# Designing an antibody Fv against a bacterial antibiotic biosynthesis monooxygenase

This site on a bacterial antibiotic biosynthesis monooxygenase poses a problem of mixed chemistry. Acidic and basic side chains crowd together on its helices, beside a loop offering backbone groups and nonpolar surface.

Target sequence: MIQVIASISYDSSKSDELREILNWIVPLVHAEAGCRKYLPTVDCPMGLAIQETDSRVFTMVEEWEDEASLQAHLAAPHMDEFRERVQGIVTGVTVKVLKDF

Starting Fv: VH: DVQLQESGPSLVKPSQTLSLTCSVTGDPRRVYALSWIRKFPGNRLEYMGYVDLDGDAYYNPSLKSRISITRDTSKNQYYLDLNSVTTEDTATYYCANRPGRYWGQGTLVTVSA VL: DIVLTQSPATLSVTPGNSVSLSCRASQSVSFFFHWYQQKSHESPRLLIKYVDERNSGIPSRFSGSGSGTDFTLSINSVETEDFGMYFCQQFDAKSSTFGGGTKLEIK

Structures and outcomes alike are computed, not measured, and reflect how a predictive model judges each interface. Binder residues are marked VH or VL, and numbering is sequential along each chain. Each candidate is built from and compared with the reference, the best design so far.

## VH Tyr32 to Met and VL Tyr50 to Arg

Problem: What follows from replacing these tyrosines in CDR-H1 and CDR-L2?

Solution: The modelled interface deteriorates sharply. In the reference, VH Tyr32 hydrogen-bonds to target Glu81 and lies against Glu84 and Arg85, while VL Tyr50 rests on target Arg83. The candidate has no reliable placement. An arginine facing Arg83 could be repelled, but either replacement may be responsible.

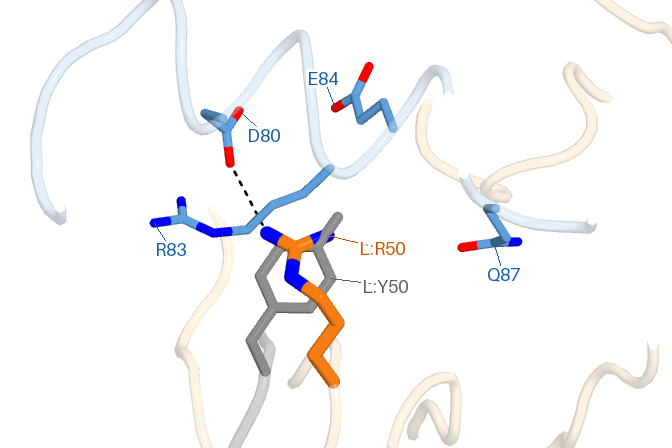
VL Tyr50 (gray) to Arg (orange), with target Asp80, Arg83, Glu84 and Gln87 in blue. Each close-up shows one of several predicted models, with close polar atoms joined by dashes; a bond that most other predictions lack is treated as absent in the text.

## VH Asp54 to Lys and VH Arg98 to Leu

Problem: How does reversing a CDR-H2 charge while removing one from CDR-H3 fare?

Solution: The pair is predicted to be harmless but no better, so the reference stays. VH Asp54 pairs with target Lys14 but sits near the like-charged Glu17, whereas lysine forms a salt bridge with Glu17. VH Leu98 keeps the arginine's packing against target Gln87. Losses elsewhere, including the bridge from VH Asp56 to Lys14, may offset any gain.

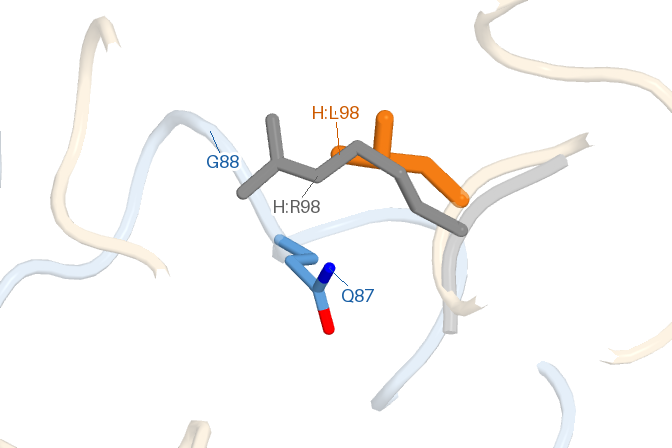
VH Arg98 to Leu, with target Gln87 and Gly88.

## VL Phe32 to Leu and VL Tyr50 to Leu

Problem: What happens when leucines replace these rings in CDR-L1 and CDR-L2?

Solution: By the model, binding becomes far less likely. VL Phe32 covers target Gln87 and Val90, and VL Tyr50 meets target Arg83. With leucines, the Fv cannot be placed confidently. Broad, flat rings may suit these surfaces better, though neither replacement is tested alone.

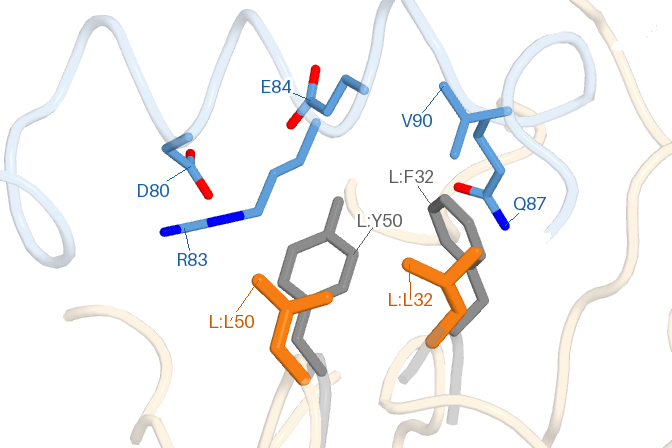
VL Phe32 and Tyr50 to Leu, overlaid on the reference pose, with target Asp80, Arg83, Glu84, Gln87 and Val90.

## VH Tyr32 to Arg and VL Phe31 to Met

Problem: What do a cation in CDR-H1 and a flexible side chain in CDR-L1 do together?

Solution: They are predicted to be very harmful. The original rings touch separate patches: VH Tyr32 the target helix around Glu81, and VL Phe31 target Val93. No dependable pose emerges to show which change matters.

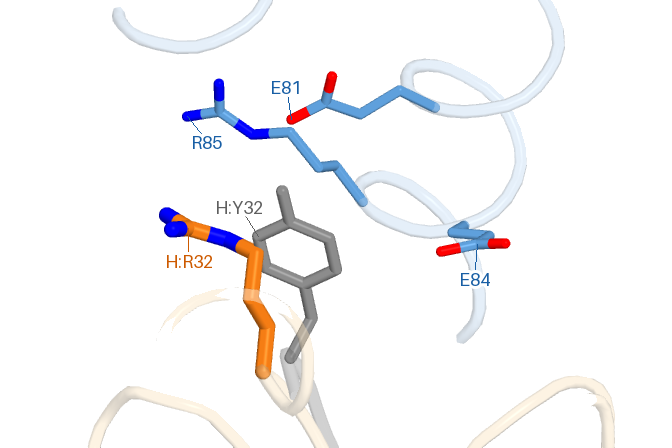
VH Tyr32 to Arg, overlaid on the reference pose, with target Glu81, Glu84 and Arg85.

## VH Arg101 to Leu

Problem: How does a nonpolar residue fare at this CDR-H3 position?

Solution: The modelled interface deteriorates severely. VH Arg101 forms salt bridges with target Asp80 and Glu84, which leucine cannot do, and the candidate's placement is uncertain. A positive or polar group probably suits this acidic neighbourhood.

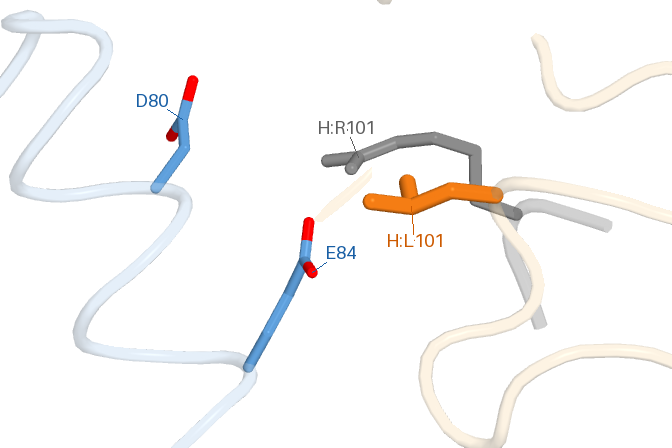
VH Arg101 to Leu, with target Asp80 and Glu84.

## VH Asp56 to Ala

Problem: What comes of trimming this CDR-H2 side chain to a methyl group?

Solution: The candidate is far less likely to bind, by the model, and lacks a trustworthy pose. Alanine cannot keep the aspartate's salt bridge with target Lys14. Yet the second candidate loses that bridge without net harm, so this contact does not fully explain the result.

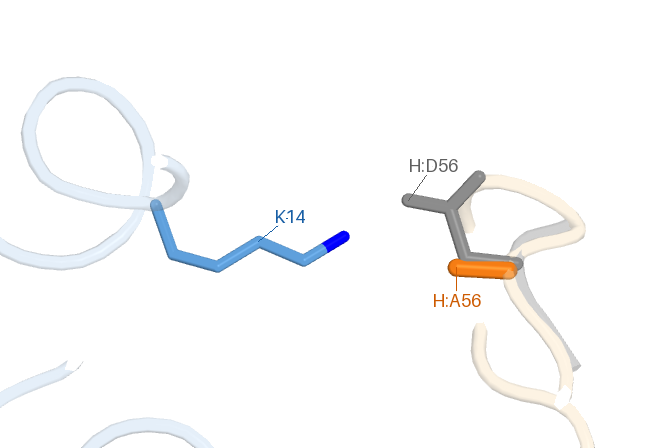
VH Asp56 to Ala, overlaid on the reference pose, with target Lys14.

## VH Tyr32 to Arg

Problem: What does this CDR-H1 replacement do alone?

Solution: It is predicted to be very harmful even with VL Phe31 intact. Tyrosine contacts target Glu81, Glu84 and Arg85, while arginine yields no reliable arrangement. Despite the two acids, a long cation may fit poorly beside Arg85.

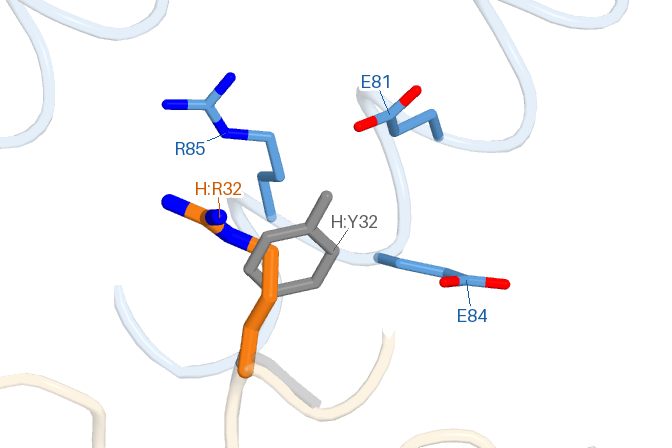
VH Tyr32 to Arg alone, overlaid on the reference pose, with target Glu81, Glu84 and Arg85.

## VH Ala33 to Tyr

Problem: What is the effect of enlarging this CDR-H1 residue?

Solution: The modelled interface improves, and this candidate becomes the reference. Alanine makes no consistent contact. Tyrosine reaches target Arg85, Gln87 and Gly88 and hydrogen-bonds to the backbone of Arg85 and Gly88. The backbone of VH Arg98 also gains a hydrogen bond to Gln87. This grip at the helix end apparently outweighs losing the bridge from VH Asp54 to target Lys14.

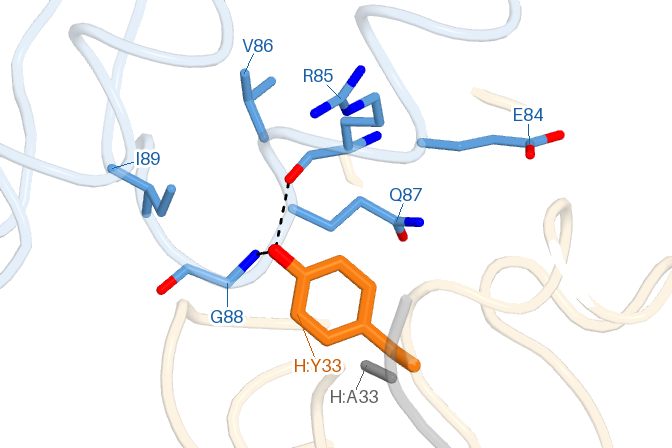
VH Ala33 to Tyr, with target Glu84 through Ile89.

## VL Ala93 to Ile

Problem: What is the effect of enlarging this CDR-L3 residue?

Solution: Binding is less likely, by the model. Alanine touches target Gly88, and isoleucine extends to Ile89 and Thr91 as well, but VH Arg98 stops packing against target Gln87. The added bulk may displace a more useful contact.

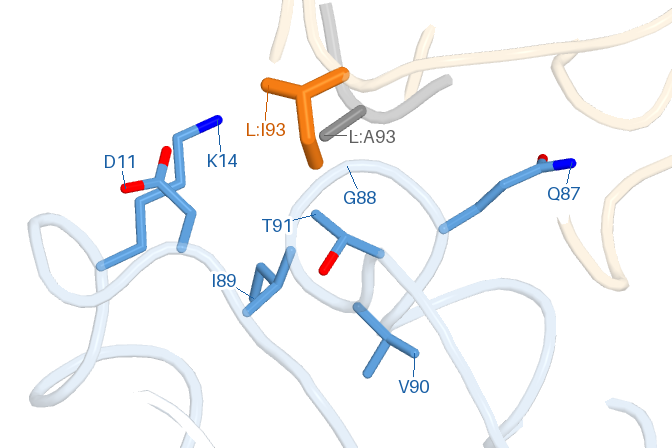
VL Ala93 to Ile, with target Asp11, Lys14 and Gln87 through Thr91.

## VH Tyr33 to Met

Problem: How does methionine compare with the new CDR-H1 tyrosine?

Solution: The modelled interface deteriorates greatly, leaving no convincing pose. Methionine lacks the hydroxyl that can bond to the backbone of target Arg85 and Gly88. Since alanine also does worse than tyrosine, the ring and its polar tip probably matter more than nonpolar bulk alone.

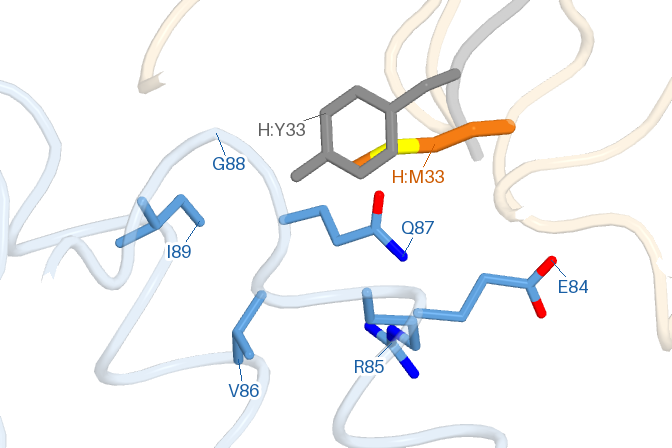
VH Tyr33 to Met, with target Glu84 through Ile89.

## VL Lys49 to His

Problem: What does this framework replacement do?

Solution: It is predicted to be harmful. Lysine forms a salt bridge with target Asp80, which histidine only grazes. Being shorter and mostly uncharged, histidine seems a poorer partner for that acid.

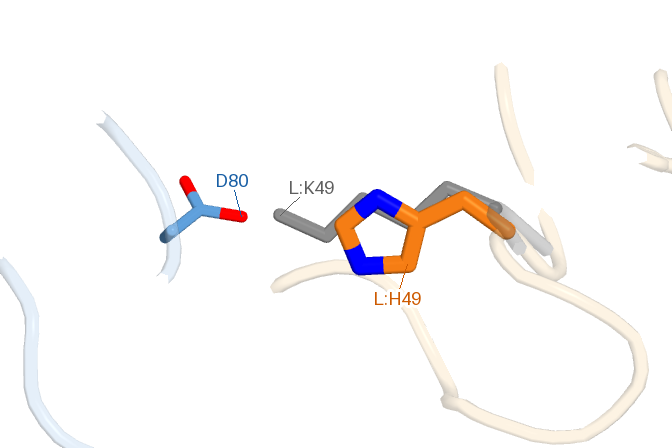
VL Lys49 to His, with target Asp80.

## VH Arg98 to Gln

Problem: How does a neutral amide fare at this CDR-H3 position?

Solution: The replacement is predicted to be helpful and joins the reference. Glutamine keeps the packing and backbone hydrogen bond with target Gln87, and VL Phe91 regains contact there. A smaller polar side chain may let the loops settle better. VH Arg101 loses its bridges to target Asp80 and Glu84, so those bridges may not be the whole reason leucine fares badly there.

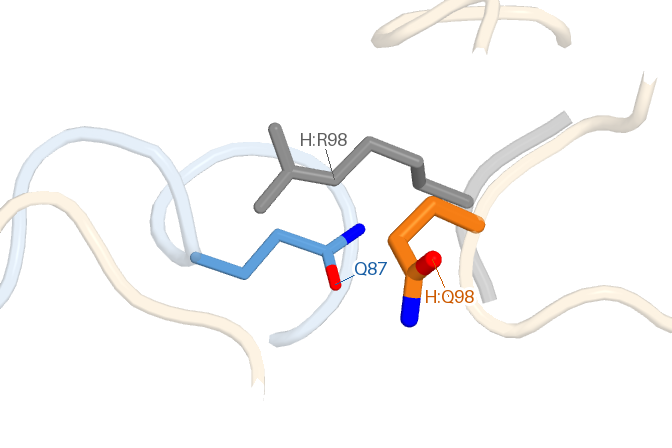
VH Arg98 to Gln, with target Gln87.

## VL Phe32 to Asp

Problem: What happens with an acid at this CDR-L1 position?

Solution: The model finds binding far less likely and cannot position the Fv with confidence. Phenylalanine lies against target Gln87 and Val90. Aspartate probably covers less of that surface and is costly to shield from water.

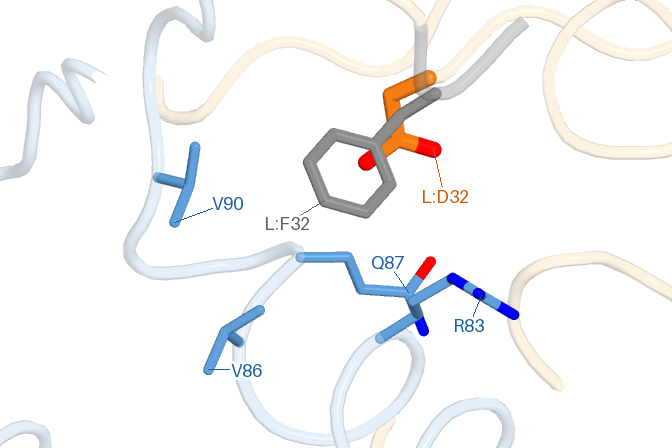
VL Phe32 to Asp, overlaid on the reference pose, with target Arg83, Val86, Gln87 and Val90.

## VH Tyr32 to Leu and VL Glu53 to Met

Problem: What follows from these nonpolar replacements in CDR-H1 and CDR-L2?

Solution: The modelled interface improves, and both enter the reference. VH Leu32 gives up the hydrogen bond to target Glu81 and only brushes the helix. VL Met53 removes a negative charge near target Asp80 and rests against Arg83. Elsewhere, VH Leu53 meets target Arg85, VH Tyr58 hydrogen-bonds to target Lys14, and VL Phe32 reaches target Val86. Relief of repulsion is plausible, but neither replacement can be credited alone.

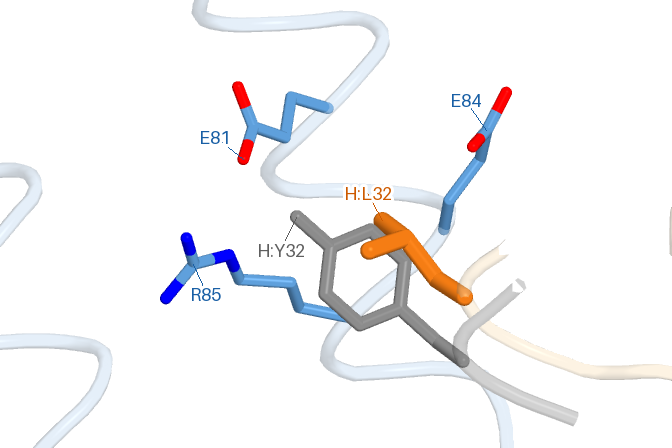
VH Tyr32 to Leu, with target Glu81, Glu84 and Arg85.

## VH Pro99 to Asn

Problem: How does asparagine compare with this CDR-H3 proline?

Solution: It is predicted to be very harmful, and the pose becomes unreliable. Proline only skims target Glu84 and Gln87, so contacts do not explain this. Its rigid ring may hold the loop in shape.

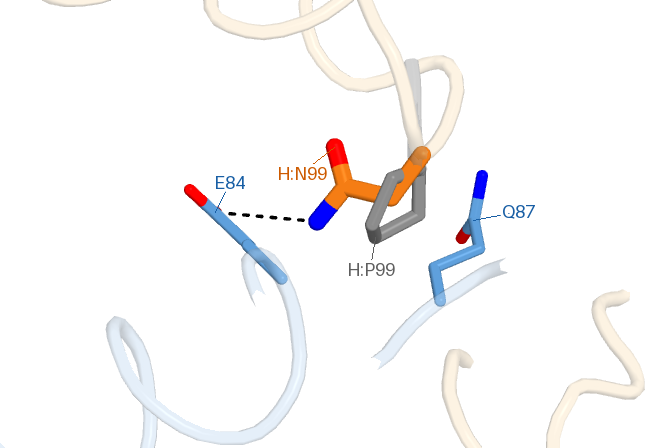
VH Pro99 to Asn, with target Glu84 and Gln87.

## VH Asp54 to Phe

Problem: What does an aromatic ring do at this CDR-H2 position?

Solution: Binding becomes far less likely, by the model. Phenylalanine removes a like charge near target Glu17, yet no credible pose results. Lysine is tolerated here in an earlier pair, suggesting that the position prefers a polar side chain.

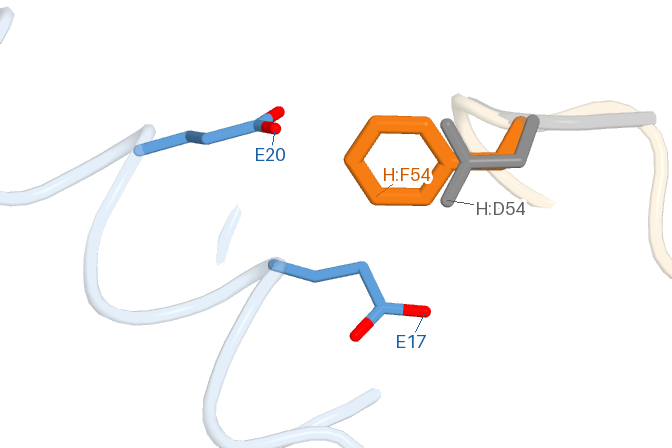
VH Asp54 to Phe, overlaid on the reference pose, with target Glu17 and Glu20.

## What this target wants from a binder

The best design carries VH Tyr32 to Leu, VH Ala33 to Tyr, VH Arg98 to Gln and VL Glu53 to Met. Its interface is confidently modelled, and it is predicted to be far more likely to bind than the starting Fv.

Final Fv: VH: DVQLQESGPSLVKPSQTLSLTCSVTGDPRRVLYLSWIRKFPGNRLEYMGYVDLDGDAYYNPSLKSRISITRDTSKNQYYLDLNSVTTEDTATYYCANQPGRYWGQGTLVTVSA VL: DIVLTQSPATLSVTPGNSVSLSCRASQSVSFFFHWYQQKSHESPRLLIKYVDMRNSGIPSRFSGSGSGTDFTLSINSVETEDFGMYFCQQFDAKSSTFGGGTKLEIK

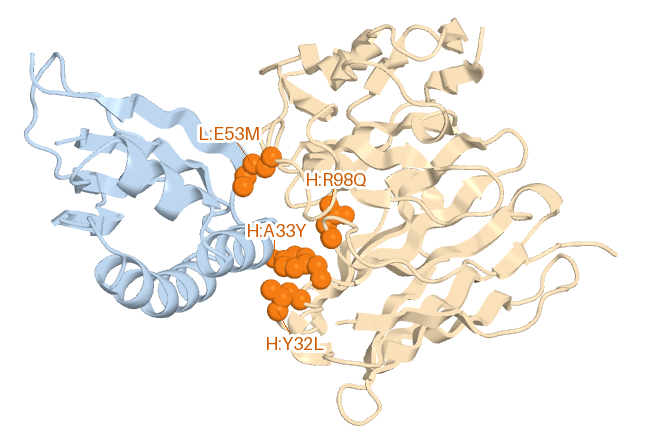
The whole final complex, with the target pale blue, the binder pale orange and the side chains that differ from the start as orange spheres.

The predictions favor a binder centred on the target stretch from Asp80 to Val90. Tyrosine at VH 33 bonds to the target backbone, while VH Gln98, VL Phe32 and VL Phe91 surround target Gln87. VL Phe31, Tyr50 and Met53 offer uncharged surface to target Arg83. Complementary charges flank this core, with VL Lys49 meeting target Asp80 and VH Asp52 meeting target Lys14.

The predictions also favor keeping VH Asp56, Pro99 and Arg101, although the final contacts do not show why, along with a small residue at VL 93. They argue against arginine at VH 32, phenylalanine at VH 54, an acid at VL 32, and giving up the tyrosine at VH 33 or the lysine at VL 49.